The target is a YD repeat-containing protein from Winogradskyella epiphytica, possibly a single domain of it.

Target sequence: MLDRYTATYDGNGNITQLIDEEYINGNWELYGKDVYSYDANNRIIKTEYQIWNGSAWISDGLITYTIDANGNKTLFDRNL

Starting minibinder: RRYELLFDDDVLNPDSILAVINRILSRHRDNRTVRLRVGDDELTLTLPKGSDRAALTEAQAEAVVDLFKANGAGALTLELEPN

The predicted pose of the binder on its target:
Amino acid sequence: MLDRYTATYDGNGNITQLIDEEYINGNWELYGKDVYSYDANNRIIKTEYQIWNGSAWISDGLITYTIDANGNKTLFDRNL
Amino acid sequence: RRYELLFDDDVLNPDSILAVINRILSRHRDNRTVRLRVGDDELTLTLPKGSDRAALTEAQAEAVVDLFKANGAGALTLELEPN
């Protein structure tokens, strides 16, 4: 088993956070974090990626989605 | 590479499950075969090759949701075969 994902949920059953841990030399070590945001219809509109640098979570990427009036989802990648 | 995904017993939003799986797959663009296992059930998916790693097809997404529903909540193992 090389990686483990542990999920956190909001009150609607949506996954809002994943913690990614790597199994290294018999120990689970932090590797990454994904943070998800949803609109009122429980559709993903933002994903923020972070990497553990040994002492802090560092931003590693941001993806946002635009949903038009017809419900079509458009990818918009925005690093901050 | 192997991932263990820990889900609650409650019914999850399928969009969340698929987003997690697609996120993991986007990190491994060179892998063509993915094995998903819940309990004794296994689903094998073949993915298109390329840097623009597409999300699962509609048929593949339905198969993933069905695998989860057939086994309830619990640990799902995702295994990526090396190229």

All structures and binding outcomes here are computed predictions, and nothing has been measured.

## Mutant 1: R1H/Y3M/L5F/R23M

Binder R1 forms salt bridges with target D3 and E22, and binder R23 with target D34. Binder Y3 rests against target D3 and Y5, and binder L5 grazes that tyrosine. Predicted binding is weaker than for the starting design. No reliable complex emerges, so lost charge pairing is only a possible cause.

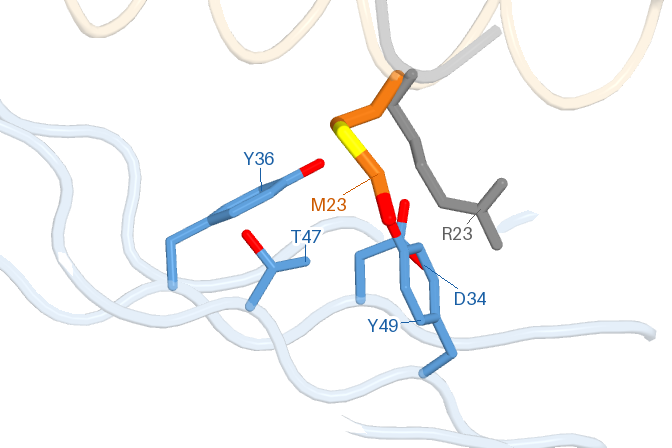
R23M near target D34, Y36 and Y49, with the old side chain gray, the new one orange and target residues blue. Each close-up shows one of several predicted models, with close polar atoms joined by dashes; the text counts only contacts that most of the models share.

## Mutant 2: E4R/L6I/L12F

In the binder's first strand, E4 and L6 pair with the target backbone along D3 and Y5, while loop residue L12 touches target Y9. The substitutions are predicted to diminish binding, so the starting design stays. The binder cannot be placed with confidence, which leaves the cause open.

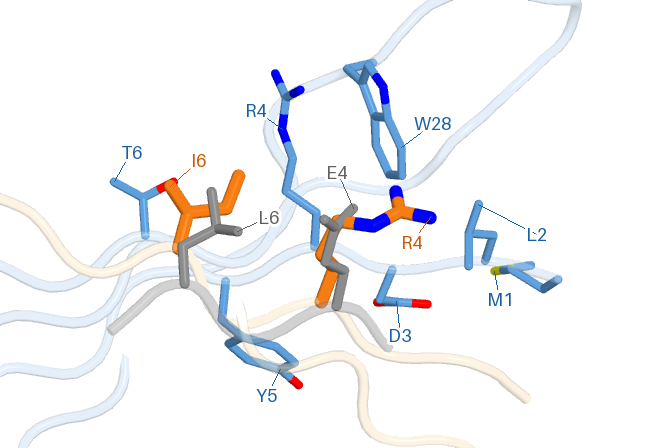
E4R and L6I beside target L2 through T6 and W28.

## Mutant 3: V11K/S16N

Binder loop residue V11 has no stable contact, and S16, in the first helix, hydrogen-bonds to target Y38 and the I15 backbone. This pair is predicted to boost binding and is carried forward. K11 lies against target Y9 and G13, and N16 bonds to the G13 backbone, although binder N13 loses its hydrogen bonds. The longer side chains may reach this target loop more easily.

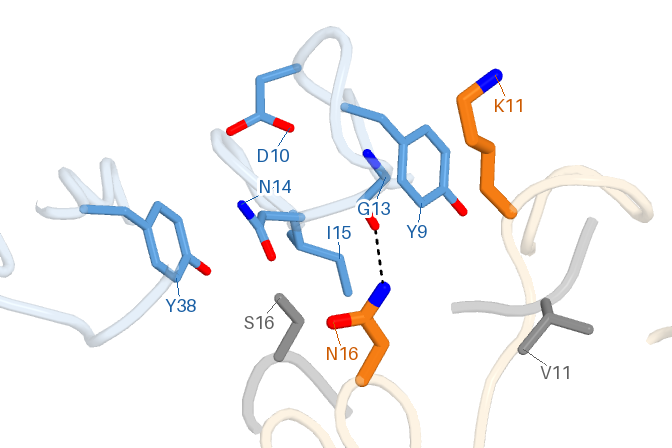
S16N and V11K with target Y9, G13, I15 and Y38.

## Mutant 4: R2K/E4I/A19L

Binder R2 and E4 pair with the target backbone and touch its L2, while A19 in the helix has no lasting partner. Predicted binding is much stronger, making this the best design so far. K2 keeps the old contacts, I4 meets target L2, R4 and W28, and L19 reaches target I15 and Y36. Extra buried nonpolar surface probably helps, though no substitution can be credited alone.

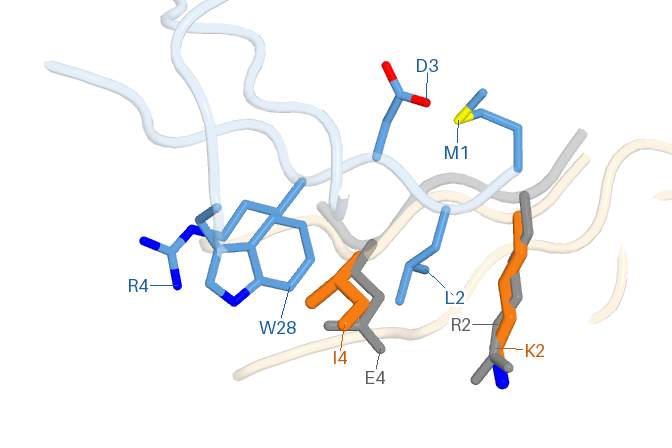
E4I and R2K with target M1 through R4 and W28.

## Mutant 5: I4V/R27T

Binder I4 sits against target L2, R4 and W28. Binder R27 forms salt bridges with target D3 and D20 and a hydrogen bond with Y5. Predicted binding is essentially unchanged, and neither substitution is kept. V4 retains only backbone pairing, T27 disengages, and binder L6 gains contact with target R4. The contacts do not explain why these losses cost so little.

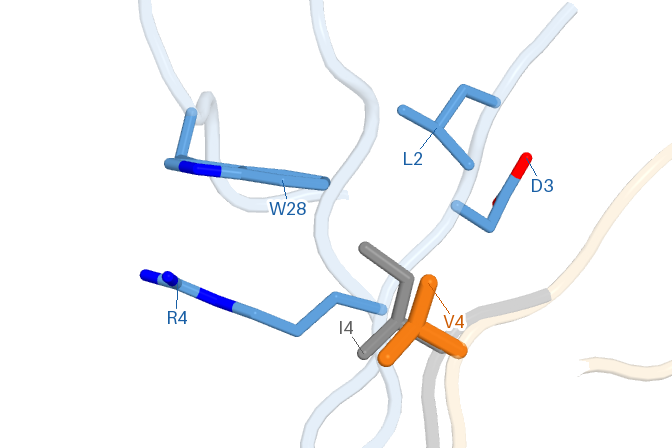
I4V beside target L2, R4 and W28.

## Mutant 6: L6F/R23F/R27K

Binder L6 pairs with the target Y5 backbone, R23 lies against target D34 and Y49, and R27 engages target D3, Y5 and D20. The mutant is predicted to diminish binding sharply and is dropped. F6 touches target R4, but neither F23 nor K27 makes a salt bridge. Leaving these target carboxylates unpaired is a likely cost, particularly with an uncharged ring against D34.

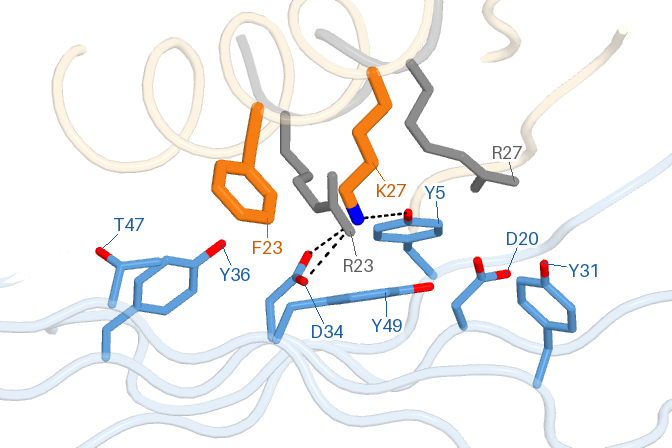
R23F and R27K among target Y5, D20, D34 and Y49.

## Mutant 7: I4F/L19F

Binder I4 covers target L2, R4 and W28, and binder L19 covers target I15 and Y36. With phenylalanine at both, predicted binding is weaker than for the best design so far. F4 keeps the same partners and F19 adds target L18 and I44, but binder N16 loses its bond to the target I15 backbone. The bulkier rings may disturb how the helix sits.

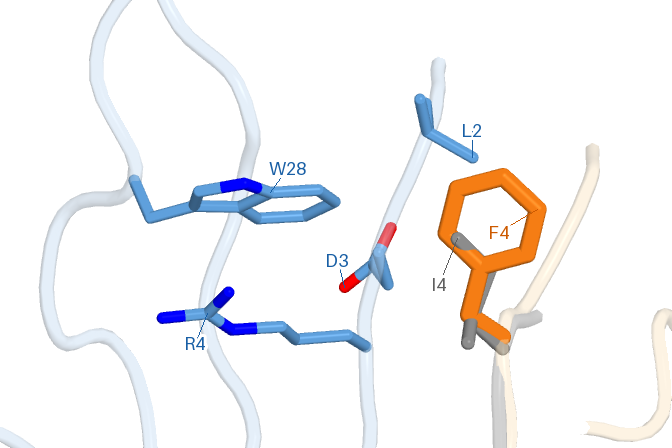
I4F next to target L2, R4 and W28.

## Mutant 8: R1K/L6I/L19D

Binder R1 pairs with target D3 and E22, L6 with the target Y5 backbone, and L19 contacts target I15 and Y36. Predicted binding is far weaker, and the set is discarded. There is no dependable pose to inspect, but aspartate would plausibly be costly to bury in the nonpolar patch that leucine occupied.

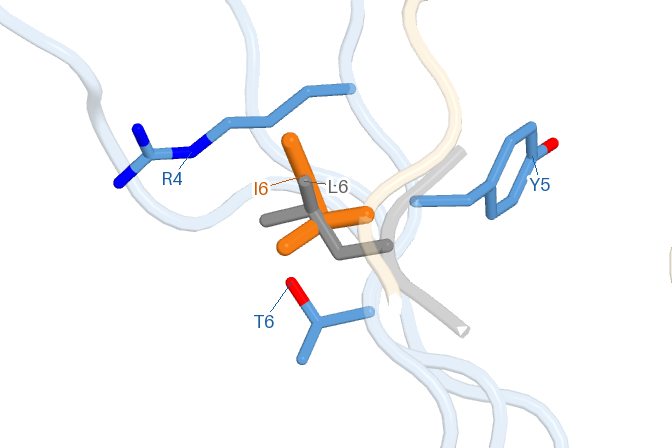
L6I alongside target R4, Y5 and T6.

## Mutant 9: R1K/Y3R/R27N

Binder R1 and R27 both form salt bridges with target D3, and binder Y3 lies over target D3 and Y5. These substitutions are predicted to diminish binding greatly and are not kept. K1 disengages, R3 touches target L2, and N27 holds only its bond to target Y5. Binder K2 also loses its backbone pairing, suggesting that the end of the strand frays.

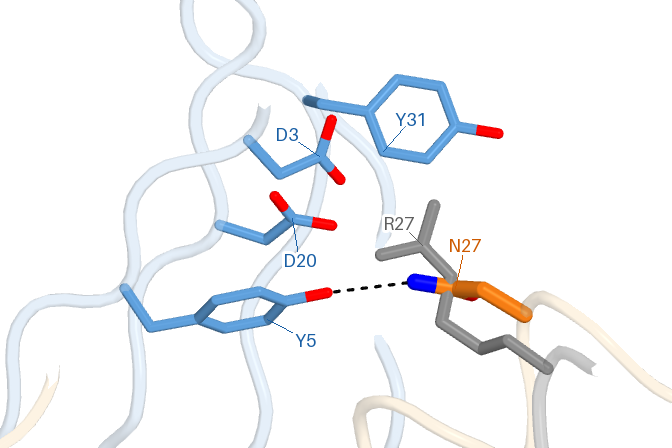
R27N with target D3, Y5, D20 and Y31.

## Mutant 10: K2I/F7Y/L19A

Binder K2 pairs with target M1 and D3, F7 only brushes target Y9 and I15, and L19 rests on target I15 and Y36. Against the best design so far, predicted binding is much weaker. The binder's placement is uncertain. Alanine presumably leaves the nonpolar patch uncovered, though the other substitutions may contribute.

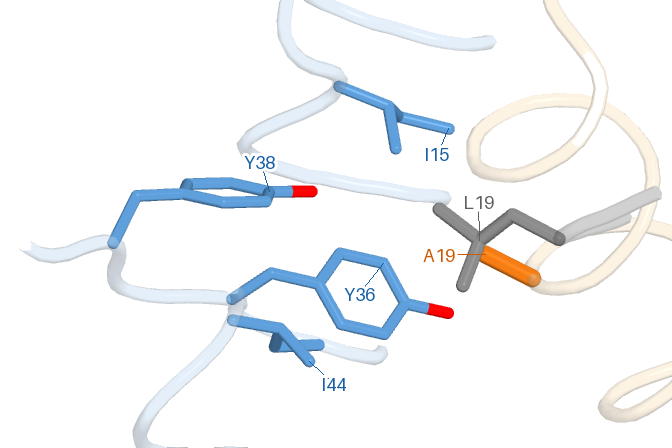
L19A facing target I15, Y36, Y38 and I44.

## Mutant 11: R1D/Y3E/K11R/R53I

Binder R1 pairs with target D3 and E22, Y3 contacts target D3 and Y5, K11 meets target Y9 and G13, and R53 is peripheral. Much weaker predicted binding rules this set out. The binder shifts, with E3 taking over K2's backbone pairing to target M1 and D3, and R11 keeping only target Y9. New negative charges near an acidic surface, or the lost aromatic ring, may drive the slip.

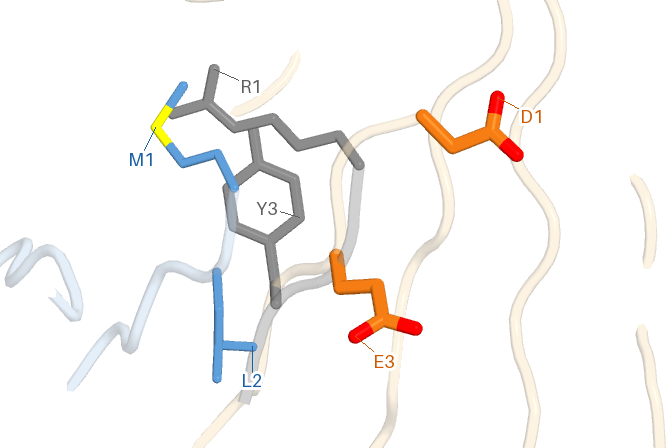
Y3E and R1D near target M1 and L2, with the old binder laid onto the new pose.

## Mutant 12: I4E/D8P/N16F

Binder I4 contacts target L2, R4 and W28, the D8 backbone hydrogen-bonds to target Y9, and N16 bonds to the target backbone at G13 and I15. The combination is predicted to diminish binding markedly and is set aside. E4 loses target L2 and W28, while P8 and F16 touch the target without those hydrogen bonds. Proline lacks a backbone NH and phenylalanine a polar side chain, which probably compounds the lost nonpolar contact.

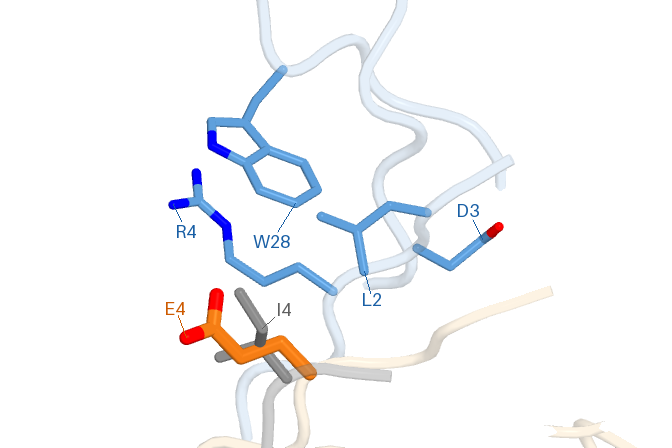
I4E beside target L2, R4 and W28.

## Mutant 13: R1S/R27K/A63E/E81L

Binder R1 forms salt bridges with target D3 and E22, and R27 with target D3 and D20. Binder A63 and E81 have no regular contact. Predicted binding is stronger, and all four substitutions join the best design so far. K27 preserves arginine's interactions, S1 merely skims target M1, and E63 and L81 stay unengaged. The contacts do not explain the gain, but R1's salt bridges appear dispensable.

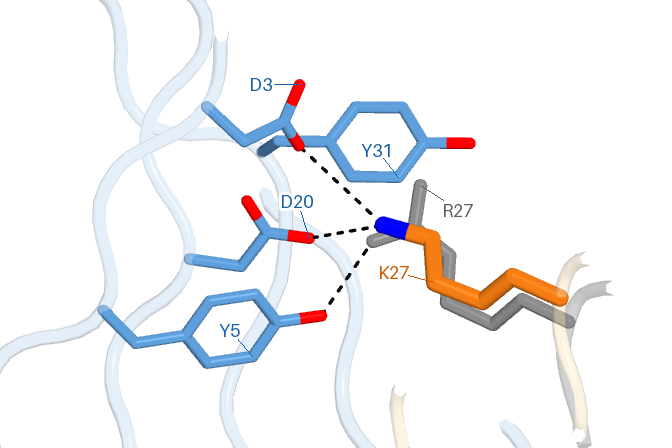
R27K among target D3, Y5, D20 and Y31.

## Mutant 14: S1D/F7Y/L19F

Binder S1 and F7 lightly touch target M1 and Y9, respectively, and L19 sits on target I15 and Y36. This mutant has far weaker predicted binding and is dropped. The new residues keep similar contacts, but binder D8 loses target Y9 and binder K11 loses target G13. Added bulk at position 7 or 19 may displace the binder loop.

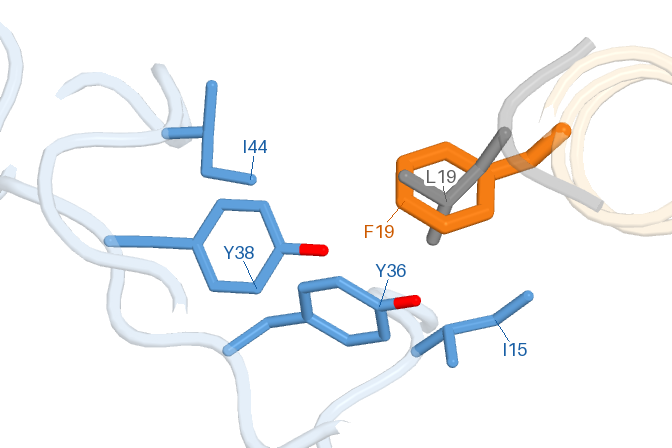
L19F with target I15, Y36, Y38 and I44.

## Mutant 15: Y3L/R23Q/K27L/R53V

Binder Y3 contacts target D3 and Y5, R23 pairs with target D34, K27 pairs with target D3 and D20, and R53 is free. Together the changes are predicted to diminish binding substantially, and none is kept. L3 retains tyrosine's partners, but Q23 and L27 make no salt bridges, and binder L19 slides from target I15 to I44. Removing both positive charges probably loosens the helix from the acidic surface.

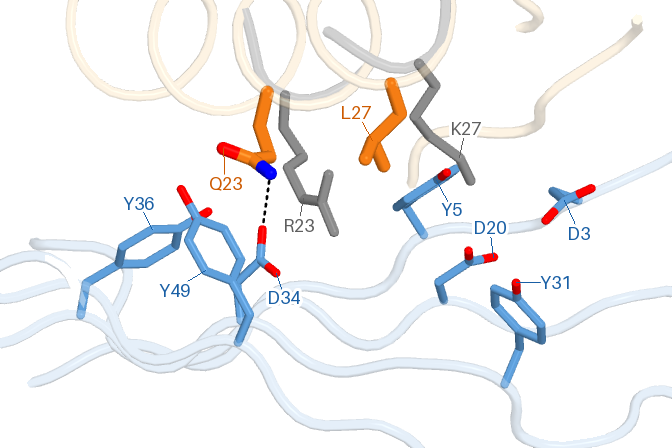
R23Q and K27L opposite target D3, D20, D34 and Y49.

## Mutant 16: L5V/L6I/A59E

Binder L5 leans on target Y5, L6 pairs with that residue's backbone, and A59 in the second helix has no persistent contact. The set is predicted to boost binding and is carried forward. V5 eases away from target Y5, I6 adds target R4 and T6, and L19 gains target I44, although K27 loses target D3. Beta-branched residues favor strands and may steady the paired edge.

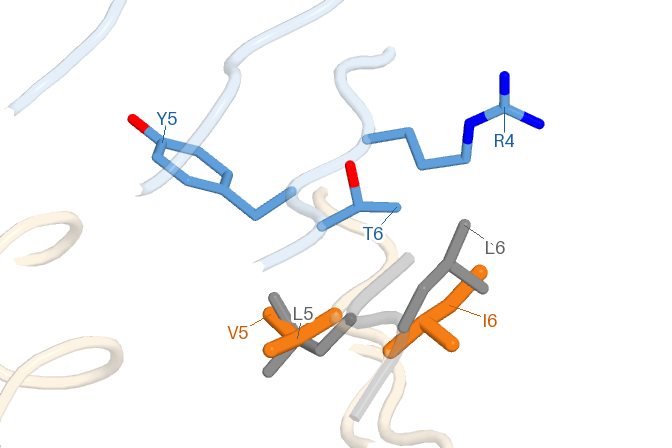
L6I and L5V along target R4, Y5 and T6.

## Mutant 17: K2L/I24M/R53Q

Binder K2 pairs with target M1 and D3, I24 touches target Y5, and R53 has no stable partner. Predicted binding is much weaker, so the best design so far stands. The new residues reproduce the old contacts, leaving the drop unexplained.

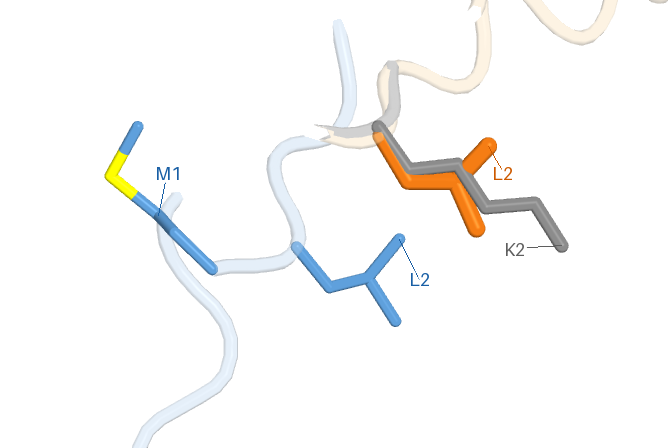
K2L beside target M1 and L2.

## Mutant 18: D8P/K11D

In the binder loop, the D8 backbone bonds to target Y9, and K11 lies against target Y9 and G13. The pair is predicted to diminish binding and is not adopted. P8 loses the hydrogen bond, while D11 makes its own to target Y9 but leaves G13. Binder I4, I6 and L19 also shed contacts, so the loop may help position both strand and helix.

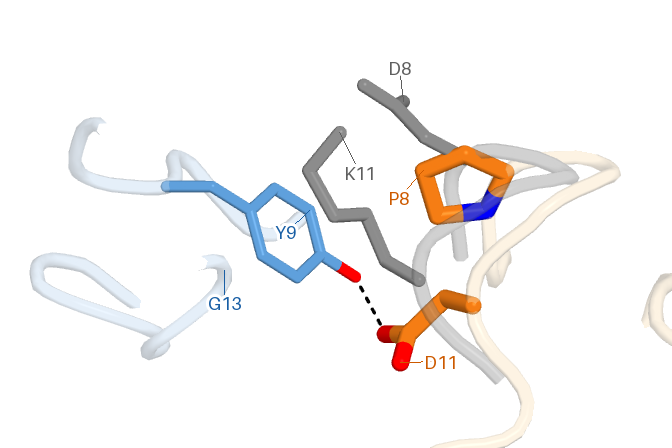
K11D and D8P near target Y9 and G13.

## Mutant 19: Y3R/I6G/K27Y/R53K

Binder Y3 covers target D3 and Y5, I6 runs along target R4 to T6, K27 bonds to target Y5 and D20, and R53 is unengaged. Predicted binding is far weaker, and the mutant is discarded. The pose moves: R3 gains a salt bridge with target D3 and Y27 meets target Y31, but binder positions 2 and 6 lose their backbone pairing. Flexible glycine plausibly destabilizes the strand.

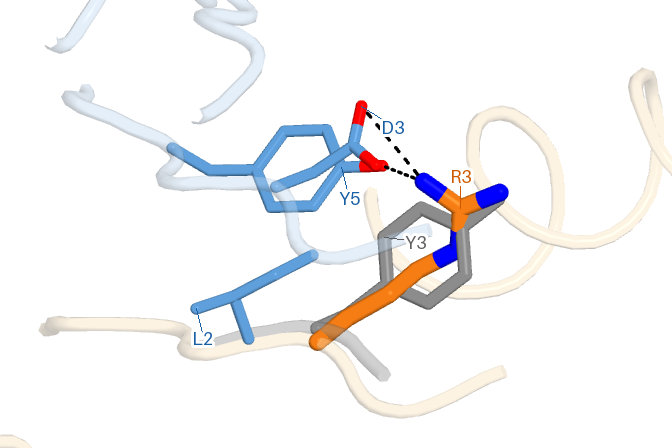
Y3R with target L2, D3 and Y5.

## The best design

Mutant 16 is the best overall, with far stronger predicted binding than the starting design. It carries R1S/R2K/E4I/L5V/L6I/V11K/S16N/A19L/R27K/A59E/A63E/E81L.

Final sequence: SKYIVIFDDDKLNPDNILLVINRILSKHRDNRTVRLRVGDDELTLTLPKGSDRAALTEEQAEEVVDLFKANGAGALTLELLPN

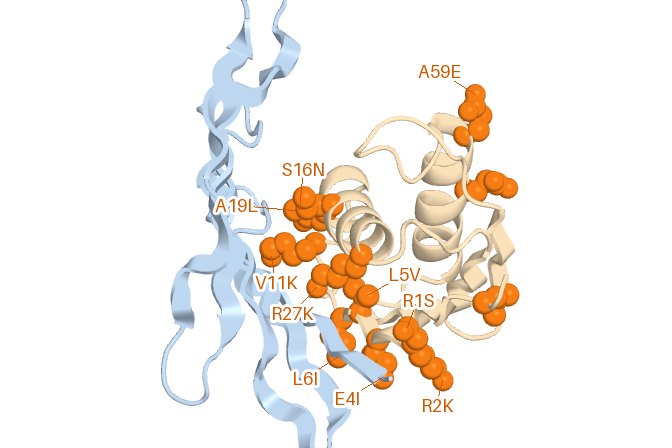
The whole final complex, with the target pale blue, the binder pale orange and side chains that differ from the start as orange spheres.

## What this target wants

The predictions favor a binder strand whose positions 2, 4 and 6 pair with the target backbone at M1, D3 and Y5. Beta-branched nonpolar residues suit binder positions 4 to 6, alongside lysine at 2 and tyrosine at 3. Around target Y9, G13 and I15, they favor a backbone NH at binder position 8, lysine at 11 and asparagine at 16.

On the binder helix, leucine at 19 suits the patch formed by target I15, Y36 and I44, while V20 and I24 cover target L18 and Y5. Arginine at 23 pairs with target D34, and every mutant replacing it fares worse. Lysine at 27 complements target D20, although that charge is lost without a net penalty in one mutant.

The predictions disfavor sets that put phenylalanine, alanine or aspartate at binder position 19, proline at 8, glycine at 6 or an aliphatic residue at 2, or that replace binder Y3. Extra contacts tend not to help when hydrogen bonds involving the backbone are lost. Because every mutant combines substitutions, these preferences for single positions remain inferences.